Side-chain chemistry at a nanobody interface with a UBA domain-containing protein

The largely helical site on this target, a UBA domain-containing protein, posed a mixed chemical problem. Hydrophobic side chains lay close to charged ones, so a binder had to cover nonpolar surface without leaving buried charges unpaired. All structures and outcomes described here were computed predictions, unsupported by any affinity measurement.

Target sequence: MKALILSYLVACDHLCQLGYVMAEVEEALEMFQNCETKAEEFLHLLSQFNEMGFQQNTIKEVLLVHENHRERALEELMMRVA

Starting nanobody sequence: EVQLVESGGGVVQPGGSLRLSCAASGFGYRDLYNYWYRQAAGIERELIARIDSYGEIKYVDSVKGRFTISRDNSENTMYLQMNSLRAEDTGLYYCAKVLEDERTERFIAIWGQGTLVTVSS

Computed backbone of the complex, before any changes:
Amino acid sequence: MKALILSYLVACDHLCQLGYVMAEVEEALEMFQNCETKAEEFLHLLSQFNEMGFQQNTIKEVLLVHENHRERALEELMMRVA
Amino acid sequence: EVQLVESGGGVVQPGGSLRLSCAASGFGYRDLYNYWYRQAAGIERELIARIDSYGEIKYVDSVKGRFTISRDNSENTMYLQMNSLRAEDTGLYYCAKVLEDERTERFIAIWGQGTLVTVSS
Repeated sequence: MKALILSYLVACDHLCQLGYVMAEVEEALEMFQNCETKAEEFLHLLSQFNEMGFQQNTIKEVLLVHENHRERALEELMMRVA
Repeated sequence: EVQLVESGGGVVQPGGSLRLSCAASGFGYRDLYNYWYRQAAGIERELIARIDSYGEIKYVDSVKGRFTISRDNSENTMYLQMNSLRAEDTGLYYCAKVLEDERTERFIAIWGQGTLVTVSS
């Protein structure tokens, strides 16, 4: 019980120290069943694609569908905007 | 500053051929992904061909065996060779690229303005 709560809090703290917003960190951890590695991959790609100009909610949907696969996600994002 | 310049569209009879070109300008960019799309009246936009960052090529079924995507050795120009053209191939053809800025490692998505292909008797 305490170990599970502590590991979640450590993951949140670590991801926030990387510069991600707590609300997005919590969402990403929930999406990936508290797997910090997958949550970090998601947040990194979300940030990168957002900098490219894609809409944030569209990015989240596409990344989830393609399981953080950069190439497949980009292919779909490029088609939706074009 | 990167720009895409498309060319090669025009009017052609059924069974004919056209070669589309897409040239990217600029320096210090790594070419990652290359795409061709088309859009006809009353039809949703369609990805028809792509080259990924590993050089893997994919086509939509409706153009397999008739269209060939390629790029030159400089990787600054991409081509779409269209053979055995049909009336349903009529539409506006767009190239698009994803590039990596080698200095910043940021990805850049860029689209062309489109070139018109008309297949008619």

Numbering runs sequentially along each chain and follows no antibody scheme. Residues belong to the nanobody unless assigned to the target. Each trial was built on, and compared with, the best design so far.

1. Glycine in place of Glu105, in CDR3, was predicted to be harmless. Neither residue held a steady contact with the target, which may explain why removing the charge mattered little. The starting design was retained.

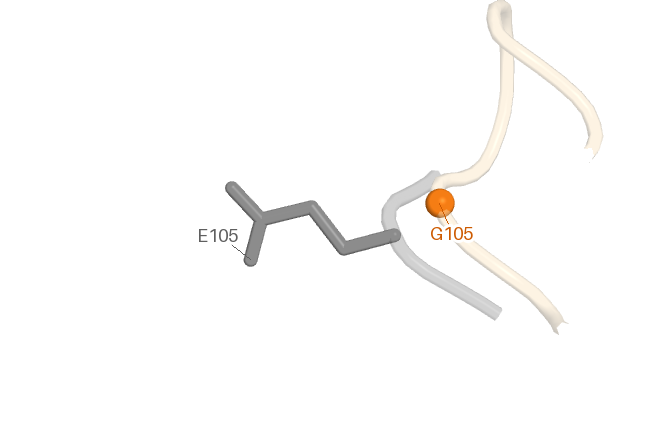
Glycine (orange) in place of Glu105 (gray), with no target residue (blue in other close-ups) near enough to be drawn. Dashes in these pictures mark polar contacts in a single prediction; the text counts only contacts that most of the models share.

2. With tyrosine in place of Phe107, also in CDR3, the ranking was essentially unchanged. Phenylalanine had rested against target Gln48, Met52 and Arg70, whereas tyrosine kept only the glutamine and methionine. The added hydroxyl brought no evident benefit and was not adopted.

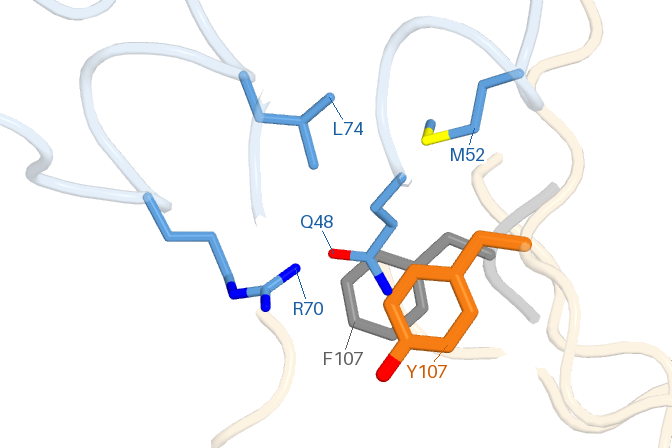
Tyrosine in place of Phe107, beside target Gln48, Met52, Arg70 and Leu74.

3. Leucine in place of Phe107 was predicted to be tolerated. It too kept target Gln48 and Met52, although Tyr37 lost its hydrogen bond to the backbone of target Met79, and Val98 left target Leu74. An aromatic ring appeared dispensable at this stage, but phenylalanine stayed.

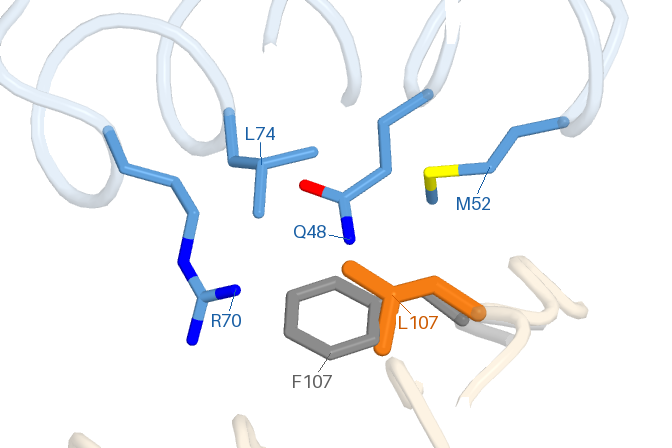
Leucine in place of Phe107, with target Gln48, Met52, Arg70 and Leu74.

4. Glycine in place of Tyr33, in CDR1, ranked about level with the starting design. Tyrosine's hydrogen bond to target Glu71 disappeared, as did its packing against target Glu71 and Leu74. The nanobody shifted, and new contacts, including a hydrogen bond from Tyr35 to target Glu75, may have compensated. The substitution was not kept.

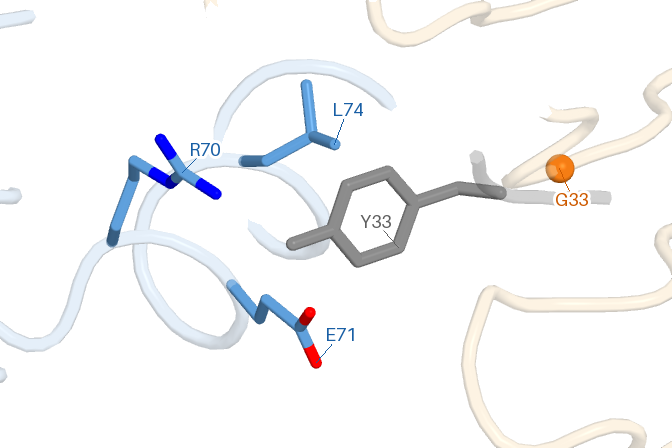
Glycine in place of Tyr33, near target Arg70, Glu71 and Leu74.

5. With leucine in place of Ala109, in CDR3, the modelled interface improved. Alanine had reached only target Met78, while leucine spanned target Met52, Phe54 and Met78. Fuller burial of this hydrophobic patch probably outweighed losses elsewhere, including the hydrogen bond from Tyr37. This became the best design so far.

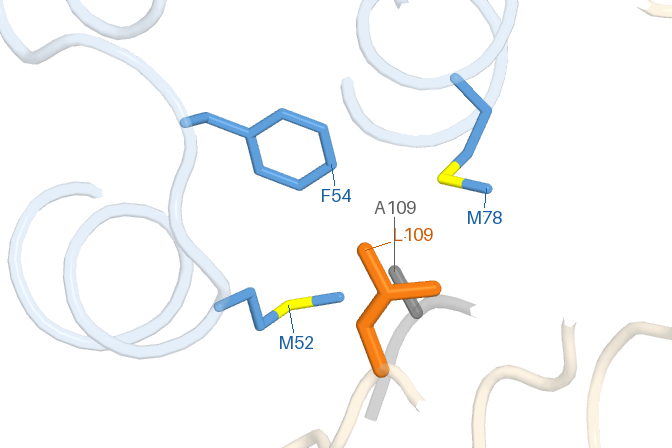
Leucine in place of Ala109, with target Met52, Phe54 and Met78.

6. Tyrosine in place of Leu32, leucine in place of Glu100 and glycine in place of Glu105 were together expected to enhance affinity. In CDR1, Tyr32 lay against target Glu71 and hydrogen-bonded to it, where leucine had made no lasting contact. In CDR3, the salt bridge from Glu100 to target Arg70 was lost and Leu100 only grazed that arginine, but the Gly105 backbone now formed a hydrogen bond to it. Tyr33 also gained a hydrogen bond to target Glu75. No single substitution could be credited, and all three were carried forward.

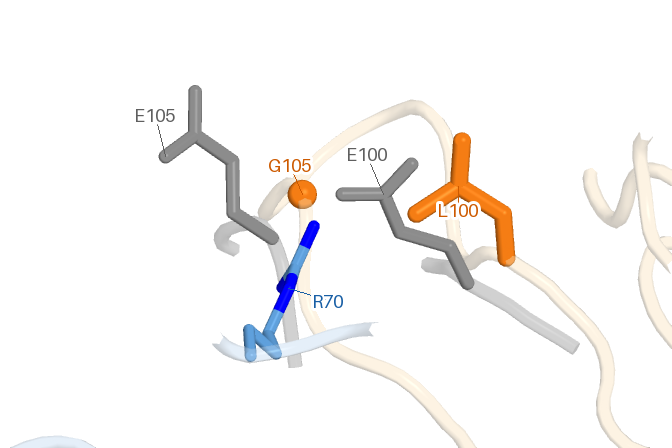
Glycine in place of Glu105 and leucine in place of Glu100, beside target Arg70.

7. Leucine in place of Ser53, glutamate in place of Arg106 and alanine in place of Leu109 were jointly predicted to be severely damaging. No reliable binding arrangement emerged, leaving only the old contacts as a guide. Ser53, in CDR2, had scarcely met the target, but Arg106, in CDR3, had formed a salt bridge with target Glu51. Reversing that charge plausibly caused repulsion, while alanine withdrew the hydrophobic bulk added in trial 5. The set was discarded.

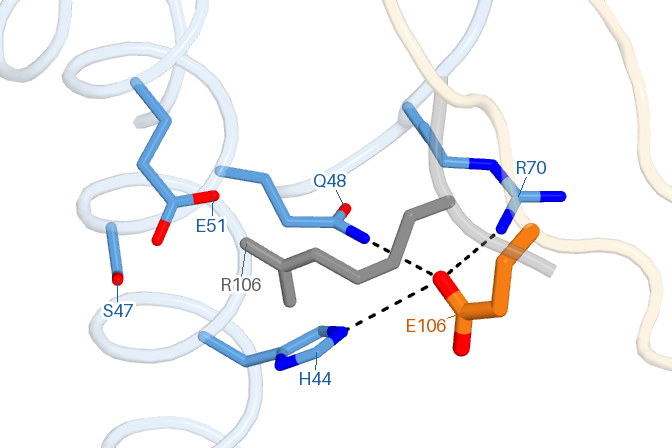
Glutamate in place of Arg106, with target His44, Ser47, Gln48, Glu51 and Arg70.

8. Tryptophan in place of Tyr35, in CDR1, ranked lower. The larger ring kept target Met78 and added target Leu74, and Lys58 gained a salt bridge with target Glu75. However, Tyr33 lost its hold on that glutamate, and Tyr37 left target Val81. The extra bulk may have cost its neighbours more than it contributed, and tyrosine was retained.

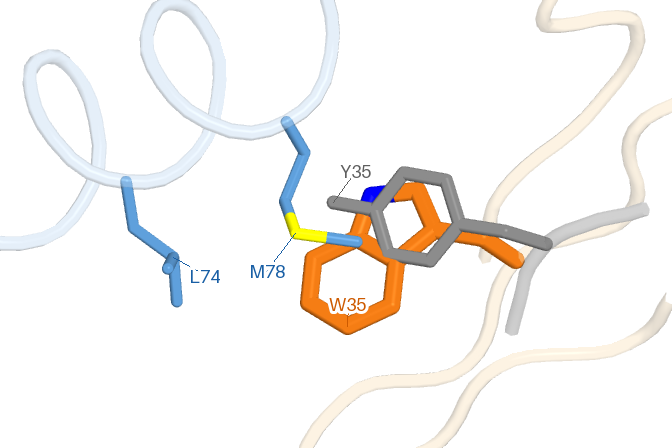
Tryptophan in place of Tyr35, near target Leu74 and Met78.

9. Tyrosine in place of Arg50, combined with arginine in place of Phe107, ranked far lower. The complex could not be modelled with confidence. Arg50, in CDR2, had only brushed target Glu75 and Met79, whereas Phe107 had been seated against target Met52, Arg70 and Leu74. A positive charge would probably sit poorly among nonpolar groups and another arginine, although the two effects were not separated. Neither substitution was kept.

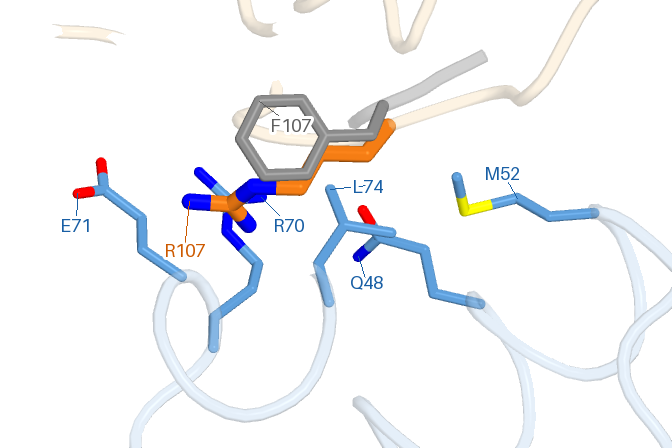
Arginine in place of Phe107, overlaid on the earlier design's pose, with target Gln48, Met52, Arg70, Glu71 and Leu74.

10. With leucine in place of Tyr32 and proline in place of Arg106, the modelled interface deteriorated sharply. Neither new residue engaged the target steadily, so the hydrogen bond to target Glu71 and the salt bridge with target Glu51 both vanished. The Phe107 backbone also lost its hydrogen bond to target Gln48, perhaps because proline constrained the loop. The pair was rejected.

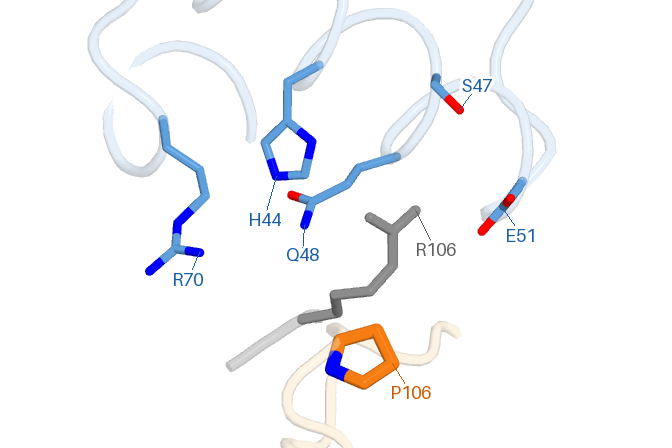
Proline in place of Arg106, with target His44, Ser47, Gln48, Glu51 and Arg70.

11. Arginine in place of Gly105, together with valine in place of Leu109, was expected to reduce affinity greatly. Yet Arg105 preserved the backbone hydrogen bond to target Arg70, and valine still reached target Met52, Phe54 and Met78. Losses elsewhere included the hydrogen bonds from Tyr33 and the Phe107 backbone, but the contacts did not clearly explain so large a decline. Both substitutions were dropped.

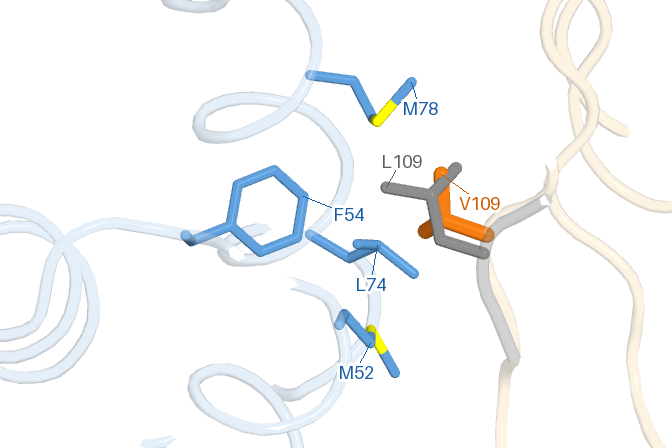
Valine in place of Leu109, beside target Met52, Phe54, Leu74 and Met78.

12. Leucine in place of Phe107 and alanine in place of Leu109 were predicted to be very harmful as a pair. Position 107 lost target Arg70 and Leu74, position 109 lost target Met52, and the nanobody moved, parting Tyr32 from target Glu71. Trials 3 and 5 suggested alanine as the likelier cause, although phenylalanine might have mattered more in this background. The best design so far stood.

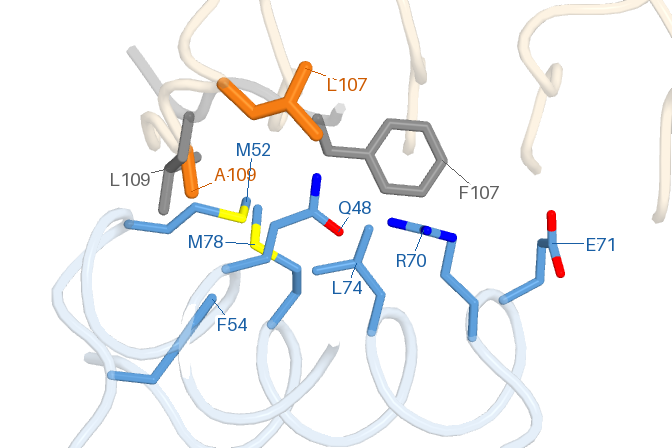
Leucine in place of Phe107 and alanine in place of Leu109, among target residues including Met52, Phe54, Arg70, Leu74 and Met78.

13. Tryptophan in place of Tyr33 made little difference to the ranking. It kept the packing against target Leu74 and Glu75 and added target Glu71, but lacked tyrosine's hydrogen bond to target Glu75. Together with trial 4, this suggested a position permissive of size. Tryptophan was not carried forward.

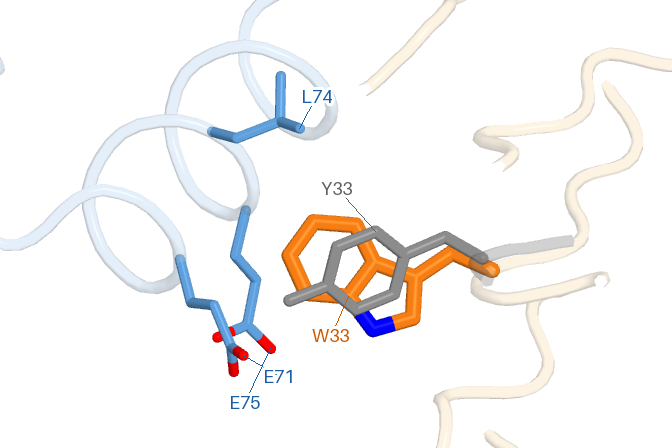
Tryptophan in place of Tyr33, with target Glu71, Leu74 and Glu75.

14. Valine in place of Tyr33, with lysine in place of Ile108, was predicted to be advantageous. Valine gave up tyrosine's contacts with target Leu74 and Glu75, and Lys108, in CDR3, merely skimmed target Met52, as isoleucine had. Meanwhile, Tyr32 left target Glu71 and settled against target Leu74. That repacking may have helped, but the contacts offered no firm explanation. Both substitutions entered the best design so far.

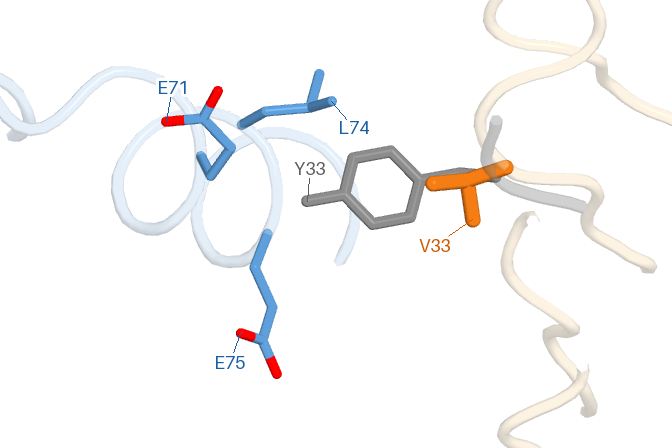
Valine in place of Tyr33, near target Glu71, Leu74 and Glu75.

15. A variant with tryptophan in place of Arg106, aspartate in place of Phe107 and methionine in place of Leu109 ranked much lower. It could not be placed reliably on the target. Tryptophan could not reproduce the salt bridge with target Glu51, and aspartate introduced charge where phenylalanine had covered target Met52 and Leu74. Either could have contributed, and methionine's own effect remained unknown. The variant was set aside.

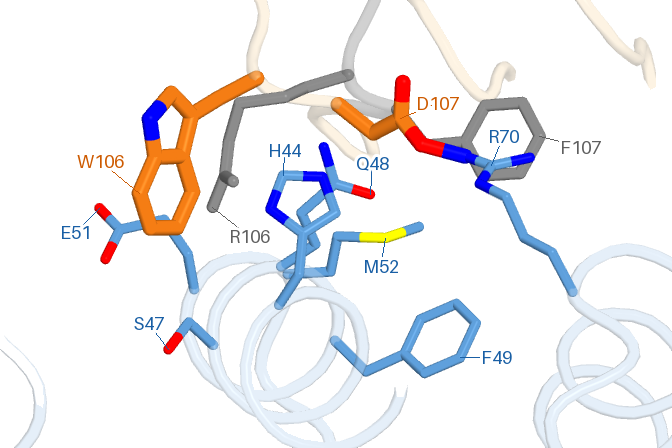
Aspartate in place of Phe107 and tryptophan in place of Arg106, among target residues including Gln48, Glu51, Met52 and Arg70.

16. Lysine in place of Leu109 was predicted to be highly damaging. This substitution alone left no trustworthy model of the complex. Leucine had nestled against target Met52, Phe54 and Met78, none of which could offer lysine a countercharge. The cost of stripping water from its charged amine was a likely cause, and leucine remained.

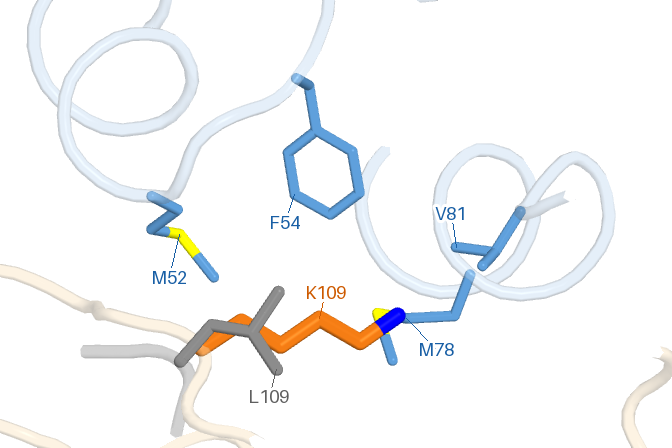
Lysine in place of Leu109, overlaid on the earlier design's pose, with target Met52, Phe54, Met78 and Val81.

17. With glutamate in place of Tyr32, the modelled interface deteriorated markedly. The packing against target Leu74 was lost, and glutamate found no steady partner, possibly because target Glu71 repelled it. CDR3 also lost its backbone hydrogen bonds to target Arg70 and Gln48, suggesting that Tyr32 supported the wider interface. Tyrosine was kept.

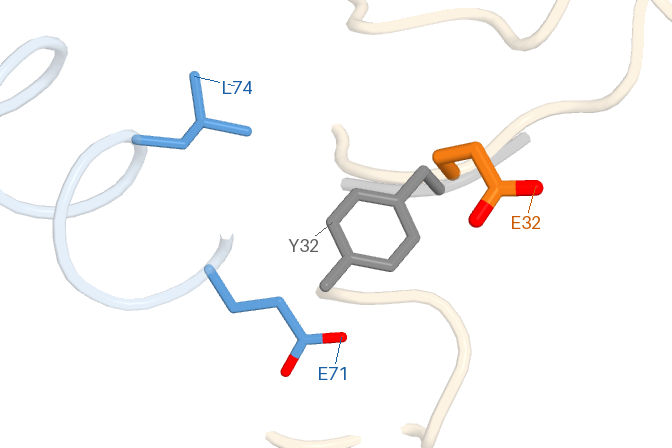
Glutamate in place of Tyr32, beside target Glu71 and Leu74.

The best design overall came from trial 14. It ranked far higher than the start, had a confidently predicted interface, and differed by Tyr32, Val33, Leu100, Gly105, Lys108 and Leu109.

Final nanobody sequence: EVQLVESGGGVVQPGGSLRLSCAASGFGYRDYVNYWYRQAAGIERELIARIDSYGEIKYVDSVKGRFTISRDNSENTMYLQMNSLRAEDTGLYYCAKVLLDERTGRFKLIWGQGTLVTVSS

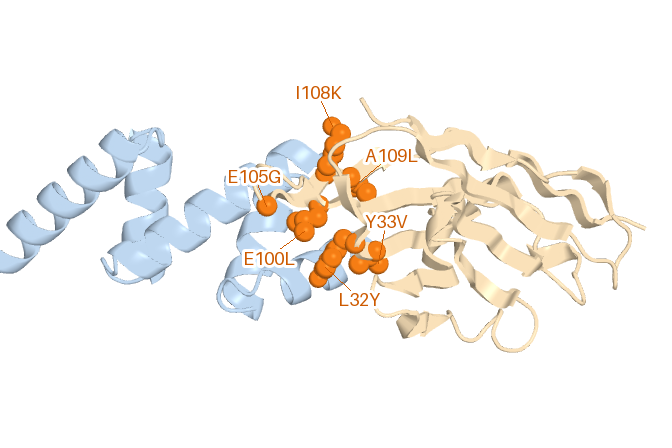
The whole final complex, with the target pale blue, the nanobody pale orange and side chains that differ from the start as orange spheres.

Taken together, the predictions favored a binder that covered the hydrophobic surface formed by target Met52, Phe54, Leu74, Met78 and Val81. Leucine at position 109 gave the only gain traced to a single substitution. Tyr32, Tyr35, Val98 and Phe107 extended this cover, along with framework Tyr37 and Trp111. Around it, the favored design paired positive side chains with acids: Arg106 with target Glu51, and Arg50 and Lys58 with target Glu75. The backbones of Gly105 and Phe107 hydrogen-bonded to target Arg70 and Gln48, respectively. Position 33 accepted very different sizes, and position 107 tolerated tyrosine or leucine in the starting design.

The predictions argued most directly against lysine at position 109, glutamate at 32 and tryptophan at 35. With less certainty, because these substitutions came in combinations, they also disfavored a charge at 107, the loss of Arg106 and valine at 109. They pointed to well-fitted nonpolar or aromatic side chains over the hydrophobic surface, with charges reserved for positions facing an opposite charge.